Substitutions in an antibody Fv designed against YabP

The target was the sporulation protein YabP from Eubacteriales, possibly a single domain of it.

Target sequence: MFNLDIKDDSVSITGITSVGDVNDKTVSVKLKDRSLLVSGSNLSVTKLDVEQGTLFATGKVSQVKFGAGKGAEGFLKKLVK

The starting Fv: VH: QVQLVESGGGLVKPGGSLRLSCAASGFTFSDYSMSWVRQAPGKGLEWVGRIKTKANSYTTDYAAPVKGRFTFSRDDSKNTLYLQMSSLKTEDTALYYCTTGPSYFILDTGYFNYWGQGTLVTVSS VL: DIQMTQSPSSLSASVGDRVTITCRASQSDILGVNWYQQKPGKAPKFLIYAQNFLVGGVPSRFRGSGSGTDFTLTISSLQPEDFATYYCQQITRKSRTFGQGTKVEIK

Folding the sequences together gives this model.
């Protein structure tokens, strides 16, 4: 199971199986059966626990995308140049 | 100031036993998983295993080469980590470090991964 | 246990060079990859948590990246104090296997 909690200036994600590339505009993660891309501005991951599968970031979220069909690697590659 | 101090290393014959200790200070020892990492002279780092906190029932995980021969324990009231070694082999010869196992990342509040200086175990006929 | 294969085993470079060290996991079901620096006679120093996150106090010239089975550590402008051996370490729920190390020598 995963949870996505978006507040005005922050985002929390649970159920993460791996973390992809992260910068001030994007946070990409893999969930159990799909990928998740969070887009916004001034994003900064301030807490991460890969064993518990939890992530917390500050910043403003503008878009949330879920990837399906292809493996998480394919989705994450499209986000990374 | 965080400090980890290993002790108990020495010379032992193959098949022998040895108990290592790691004394911790300067942090809340009971809140952290602890690991043993070893390094043979002139060689790379080798993870030996880890022991989790009381909240995780002191669960242990061992690397394959030592499973069944090494046993970790901890005494949170004494801030001390232990490694009991048995059936020692010459390939167990190494400098043994205790370290806090990194389990999570927190920006700006300090990341917690500290190492001792190591204690040398020599297994030789 | 998951094997971690580092490449190259050693390299020589000049101050100011870009250095790239790679690490390949034998399986793709790892939670992440940590990176460590070790200077002769000293305990290892933690550089990067989970392939992307620079540990506090580590210079910004160090950068980690990667996913799946392929991970890299890049030093964007090598400094004299960066002479050391570098180790990757895989993270799973039950193991923390190190790569064999990469020795970086300054010309």
């Amino acid at each position: 199971m995963f949870n996505l909690d978006i507040k005005d200036d922050s985002v929390s994600i649970t159920g993460i199986t791996s973390v992809g590339d992260v910068n001030d505009k994007t946070v990409s993660v893999k969930l159990k059966d799909r990928s998740l891309l969070v887009s916004g501005s001034n994003l900064s991951v301030t807490k991460l626990d890969v064993e518990q599968g939890t992530l917390f970031a500050t910043g403003k979220v503008s878009q949330v995308k879920f990837g399906a069909g292809k493996g998480a690697e394919g989705f994450l590659k499209k986000l990374v140049k | 100031q965080v400090q980890l101090v290993e002790s108990g290393g020495g010379l032992v014959k193959p098949g022998g036993s040895l108990r290592l200790s790691c004394a911790a200070s300067g942090f809340t020892f009971s809140d952290y998983s602890m690991s043993w990492v070893r390094q043979a002279p002139g060689k790379g780092l080798e993870w030996v295993g880890r022991i989790k906190t009381k909240a995780n029932s002191y669960t242990t995980d061992y690397a394959a080469p030592v499973k069944g021969r090494f046993t970790f324990s901890r005494d949170d009231s004494k801030n001390t980590l232990y490694l009991q070694m048995s059936s020692l082999k010459t390939e167990d010869t190494a400098l043994y470090y205790c370290t806090t196992g990194p389990s999570y990342f927190i920006l700006d509040t300090g990341y917690f991964n500290y190492w001792g200086q190591g204690t040398l175990v020599t297994v030789s006929s | 246990d998951i094997q971690m294969t580092q490449s190259p085993s050693s390299l020589s470079a000049s101050v100011g060079d870009r250095v790239t060290i790679t690490c390949r996991a034998s399986q793709s079901d790892i939670l992440g990859v940590n990176w460590y620096q070790q200077k002769p006679g000293k305990a290892p120093k933690f550089l990067i948590y989970a392939q992307n996150f620079l540990v506090g106090g580590v210079p910004s010239r160090f950068r980690g990246s990667g996913s799946g089975t392929d991970f890299t550590l890049t030093i964007s402008s090598l400094q004299p104090e960066d002479f050391a051996t570098y180790y990757c370490q895989q993270i799973t729920r039950k193991s923390r296997t190190f790569g064999q190390g990469t020795k970086v020598e300054i010309k």

The site comprised target strand residues T17–V22, K30 and V45–D49, and loop residues V50–Q52. Numbering is sequential along each chain. Antibody residues are marked heavy or light, and unmarked residues belong to the target. All structures and binding changes were computed, and none was measured. Each variant was built on and compared with the reference, the best design up to that point.

1. The first variant combined heavy I to D at position 106, light L to G at 31 and light N to H at 52. Heavy I106 had grazed T46 and K47, light L31 had packed against V50 and E51, and light N52 had hydrogen-bonded to the G20 backbone. The variant was predicted to bind better and became the reference. Heavy D106 lay against the oppositely charged K47, light G31 formed a backbone-to-backbone hydrogen bond with V19, and light H52 kept the G20 bond while reaching V22. Any of these could have contributed.

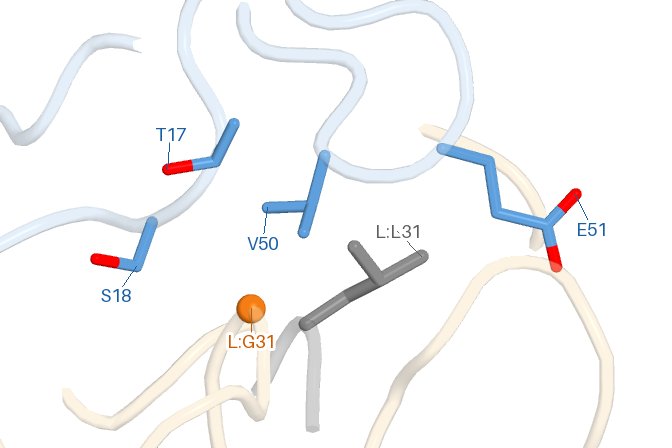
Light L to G at position 31 near T17, S18, V50 and E51, with the old side chain gray, the new residue orange and target residues blue. Throughout, dashed lines are the polar contacts of just the one model drawn; the description keeps to bonds found in a majority of the models.

2. Heavy S to W at position 33 was paired with heavy F to I at 105. Heavy S33 had no steady contact, whereas heavy F105 had packed along T46–L48 and bonded to the L48 backbone. The pair was computed to be unfavorable. Heavy W33 reached E51, but heavy I105 lost T46, suggesting that the smaller side chain covered this strand less well.

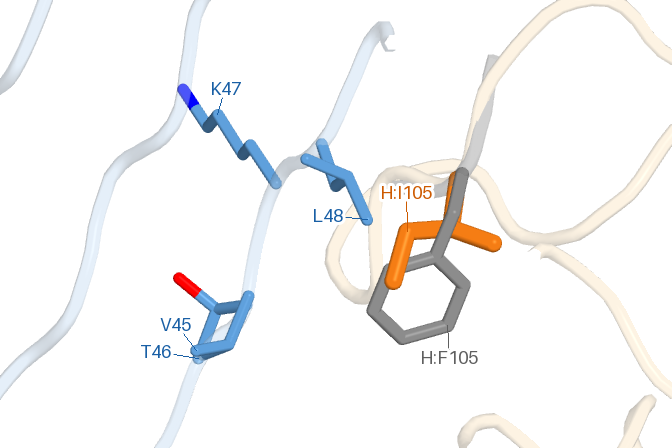
Heavy F to I at position 105, with target V45–L48.

3. Three heavy substitutions were combined: G to R at position 101, S to G at 103 and F to I at 105. Heavy G101 had no steady contact, heavy S103 had brushed D49, and heavy F105 had covered T46–L48. Predicted binding was worse. Heavy R101 formed salt bridges with D49 and E51, but heavy I105 retained only its L48 backbone bond. Lost packing, or a loop loosened by glycine, may have outweighed the charge pairing.

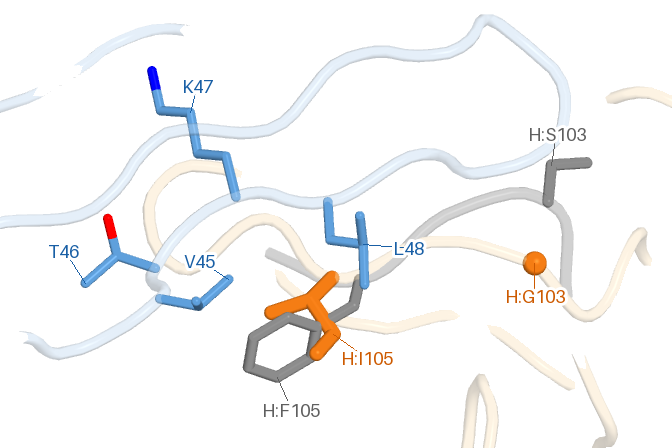
Heavy F to I at position 105 and S to G at 103, with target V45–L48.

4. Light G to T at position 31 replaced the residue bonded to the V19 backbone. This single substitution was computed to be strongly unfavorable. Light T31 packed against T17 and V50 but lacked that bond. Glycine, having no side chain, probably allowed the close approach or backbone shape needed to pair with the strand.

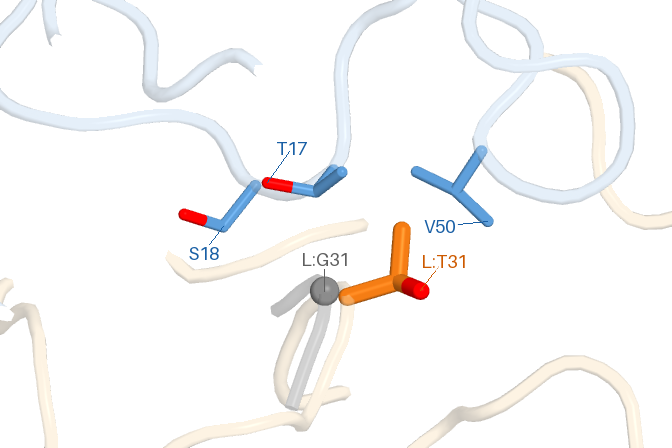
Light G to T at position 31, with target T17, S18 and V50.

5. Light I to S at position 30 accompanied light G to W at 31. Light I30 had grazed T17 and S18, and light G31 had bonded to V19. The variant was predicted to bind worse. Light W31 spread across I16, T17, V19, L48, V50 and G53, but the V19 bond disappeared, as did the bond from light Y49 to the V50 backbone. Broad packing apparently did not make up for them.

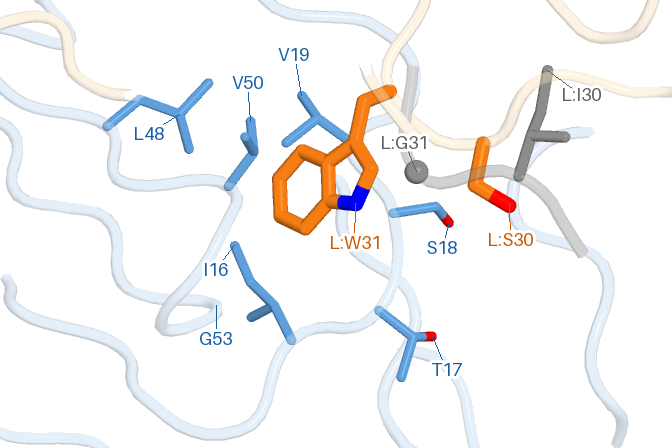
Light G to W at position 31 and I to S at 30, with target I16–V19, L48, V50 and G53.

6. Heavy D to V at position 106 was tested with light H to N at 52. Heavy D106 had rested on K47, and light H52 had contacted G20 and V22. Much worse binding was predicted. Heavy V106 only brushed T46, while light N52 kept the G20 bond but lost V22. This suggested that the acid beside K47, the ring against V22, or both were useful.

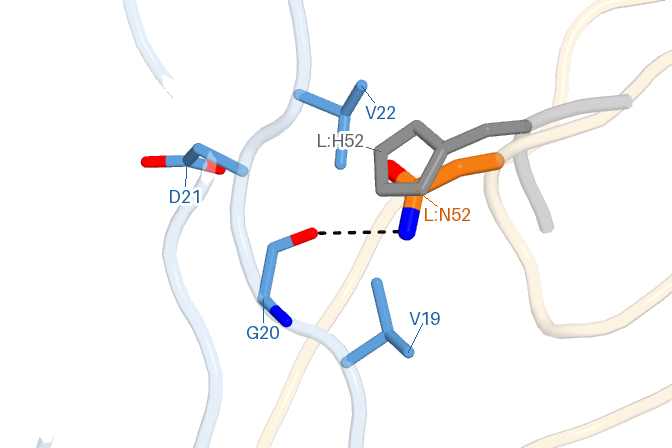
Light H to N at position 52, with target V19–V22.

7. Heavy S to W at position 33 was combined with light G to A at 32 and light T to S at 92. Heavy S33 had no steady contact, and light G32 and T92 had grazed V50 and E51, respectively. The combination was computed to be favorable and became the reference. Heavy W33 packed against E51 and Q52, light A32 met V50, and the backbone of light I30 and G31 gained hydrogen bonds to S18. Light S92 remained peripheral. A closer fit around the target loop was a plausible cause, though no substitution was isolated.

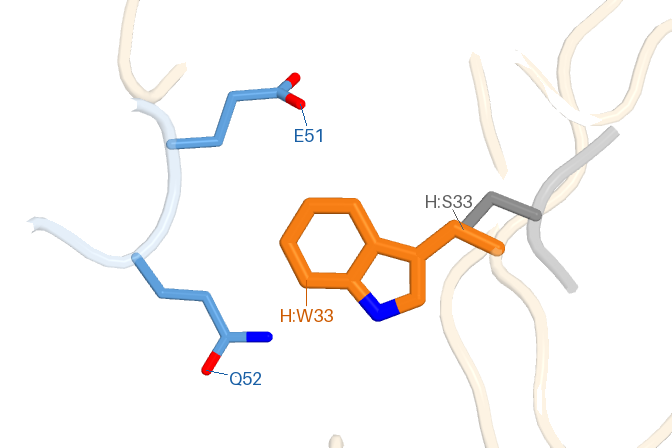
Heavy S to W at position 33, with target E51 and Q52.

8. The substitutions were heavy Y to F at position 32, heavy F to I at 105 and light A to I at 32. Heavy Y32 had no steady contact, heavy F105 had covered T46–L48, and light A32 had packed against V50. The variant was predicted to bind far worse. Heavy I105 held only L48. Light I32 touched V19 and V50, but light G31 lost its S18 bond and light Y49 lost its hold on V50. The bulkier light residue may have crowded its neighbors.

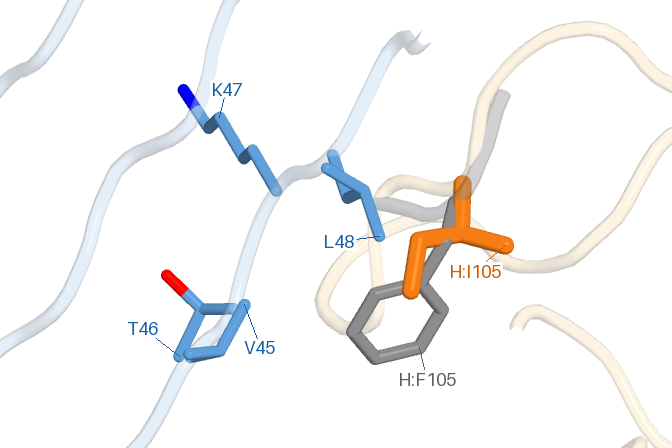
Heavy F to I at position 105, with target V45–L48.

9. Heavy G to R at position 101 and heavy T to K at 109 replaced residues with no steady target contact. Predicted binding was better, and the pair was carried into the reference. Heavy R101 formed salt bridges with D49 and E51, while heavy K109 stayed off the target. Heavy Y104 moved from D49 to K47, and heavy F105 lost its T46 packing and L48 backbone bond. Charge pairing was the likeliest benefit, although the arginine was not tested alone.

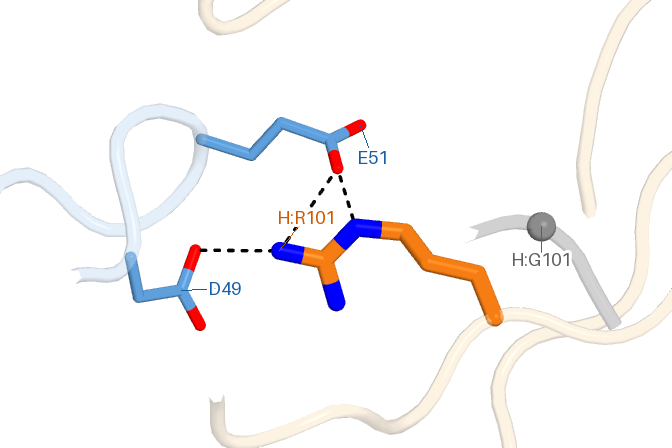
Heavy G to R at position 101, with target D49 and E51.

10. Heavy R to N at position 101 was joined by light Q to P at 51 and light F to P at 53. Heavy R101 had paired with D49 and E51, light Q51 had bonded to the V19 backbone, and light F53 had packed against V22, V45 and L48. The set was computed to be highly unfavorable. The pose shifted, heavy N101 and light P53 made no steady contact, and light P51 packed against V22. A new salt bridge from heavy K52 to E51 apparently could not offset the lost polar and hydrophobic contacts.

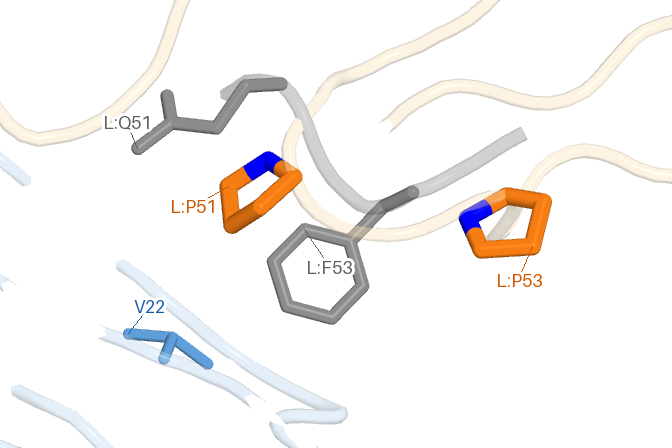
Light F to P at position 53 and Q to P at 51 near target V22, with the old binder overlaid on the new pose.

11. Heavy D to W at position 108 was combined with light G to E at 31 and light Y to S at 49. Heavy D108 had touched T46, light G31 had bonded to S18 and V19, and light Y49 had packed against L48 and V50 and bonded to the V50 backbone. Binding was predicted to be far worse. Heavy W108 and light S49 had no steady contact, and light E31 merely packed against T17. The loss of hydrogen bonds to both target segments probably contributed.

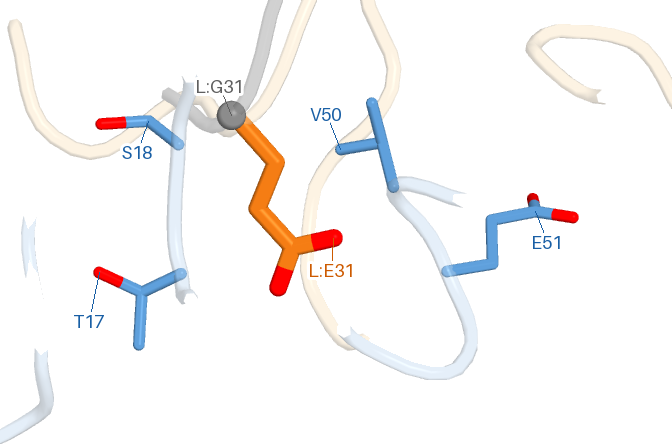
Light G to E at position 31, with target T17, S18, V50 and E51.

12. Heavy R to Q at position 101 removed the partner of D49 and E51, and heavy Y to F at 104 replaced a residue lying against K47. Together they were computed to be strongly unfavorable. Heavy Q101 only grazed E51, heavy F104 moved to D49, and the light-chain bonds to S18 disappeared. Heavy F105 regained its T46 packing and L48 bond, but a neutral amide seemed a poor substitute for arginine beside the acids.

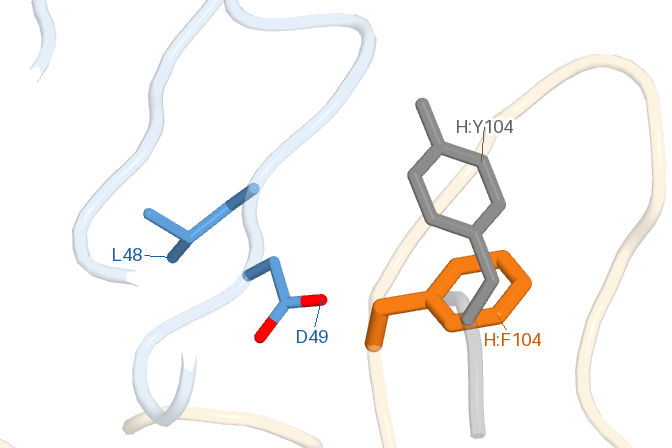
Heavy Y to F at position 104 near target L48 and D49, with the old binder overlaid on the new pose.

13. Heavy F to I at position 105 was made alone. In this reference, heavy F105 only brushed K47, L48 and D49. The variant was predicted to bind better and was adopted as the reference. Heavy I105 packed against D49 and heavy D106 regained K47, although light Y49 lost its V50 packing. Unlike in variants 2, 3 and 8, the ring had little contact to give up, which may explain the difference, though those variants also carried other substitutions.

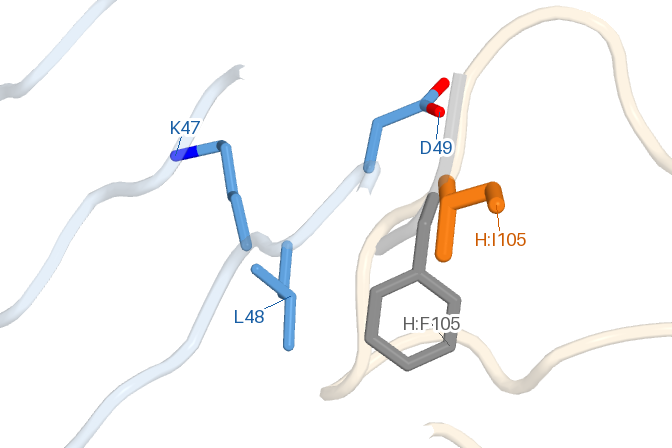
Heavy F to I at position 105, with target K47, L48 and D49.

14. Light Y to M at position 49 replaced a framework residue that packed against L48 and hydrogen-bonded to the L48 and V50 backbone. Far worse binding was predicted. Light M49 kept the packing but neither bond, and contacts around heavy positions 103–105 rearranged. Together with variant 11, this suggested a need for a ring long enough to bring a hydroxyl to the target backbone.

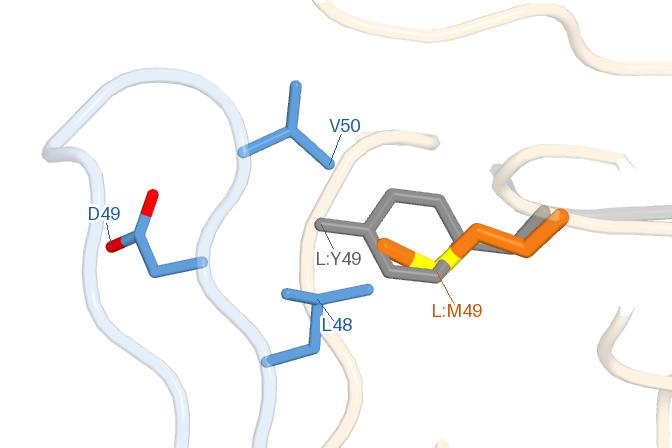
Light Y to M at position 49, with target L48, D49 and V50.

15. Light S to Q at position 28 changed a residue that grazed K30. The substitution was computed to be roughly neutral and was not retained. Light Q28 only brushed K30 and E73, consistent with a position on the rim of the interface.

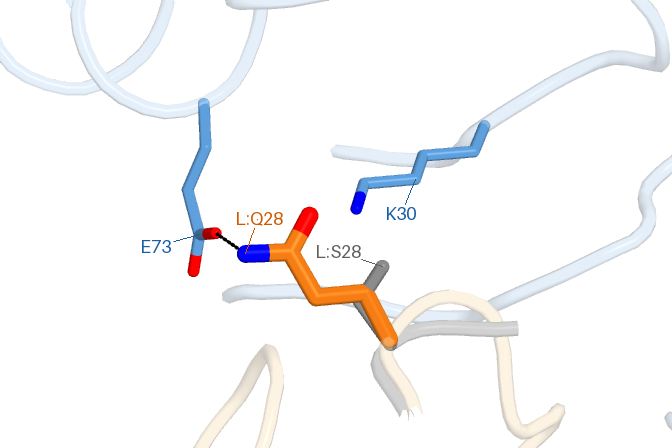
Light S to Q at position 28, with target K30 and E73.

Variant 13 was the best design overall, with a confidently modelled interface and far better predicted binding than the starting Fv. It carried the substitutions of variants 1, 7, 9 and 13.

Final sequence: VH: QVQLVESGGGLVKPGGSLRLSCAASGFTFSDYWMSWVRQAPGKGLEWVGRIKTKANSYTTDYAAPVKGRFTFSRDDSKNTLYLQMSSLKTEDTALYYCTTRPSYIDLDKGYFNYWGQGTLVTVSS VL: DIQMTQSPSSLSASVGDRVTITCRASQSDIGAVNWYQQKPGKAPKFLIYAQHFLVGGVPSRFRGSGSGTDFTLTISSLQPEDFATYYCQQISRKSRTFGQGTKVEIK

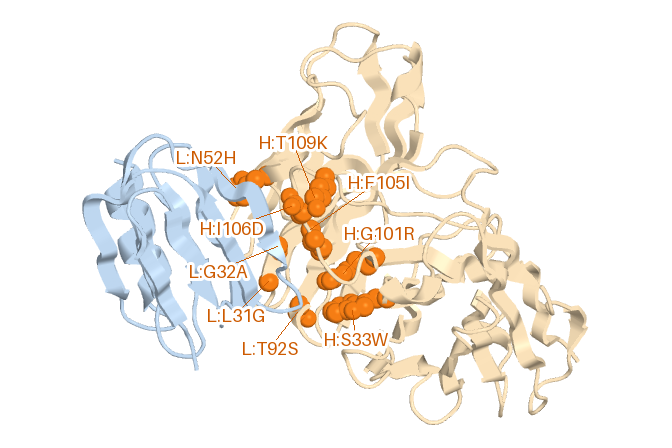
The final complex, with the target pale blue, the binder pale orange and side chains that differ from the start shown as orange spheres.

The predictions favored a binder that hydrogen-bonded to the target backbone and met its acids with positive charge. Single substitutions gave the clearest support for glycine at light 31, pairing with V19, and tyrosine at light 49, bonding to L48 and V50. Light Q51 and H52 and heavy L107 added backbone bonds at V19, G20 and T46. The preferred designs placed heavy R101, heavy R50 and light R96 around D49 and E51, and acidic heavy D106 beside K47. Packing came from aromatic rings at light 53 (V45, L48), light 52 (V22) and heavy 33 (E51, Q52), with a small alanine at light 32 against V50. Isoleucine was favored at heavy 105 once heavy R101 and K109 were present and the original ring had disengaged.

The predictions disfavored side chains at light 31 and loss of the light 49 tyrosine. Less certainly, because they were tested only in combination, neutral replacements for heavy R101, bulk at light 32 and prolines at light 51 and 53 also appeared best avoided.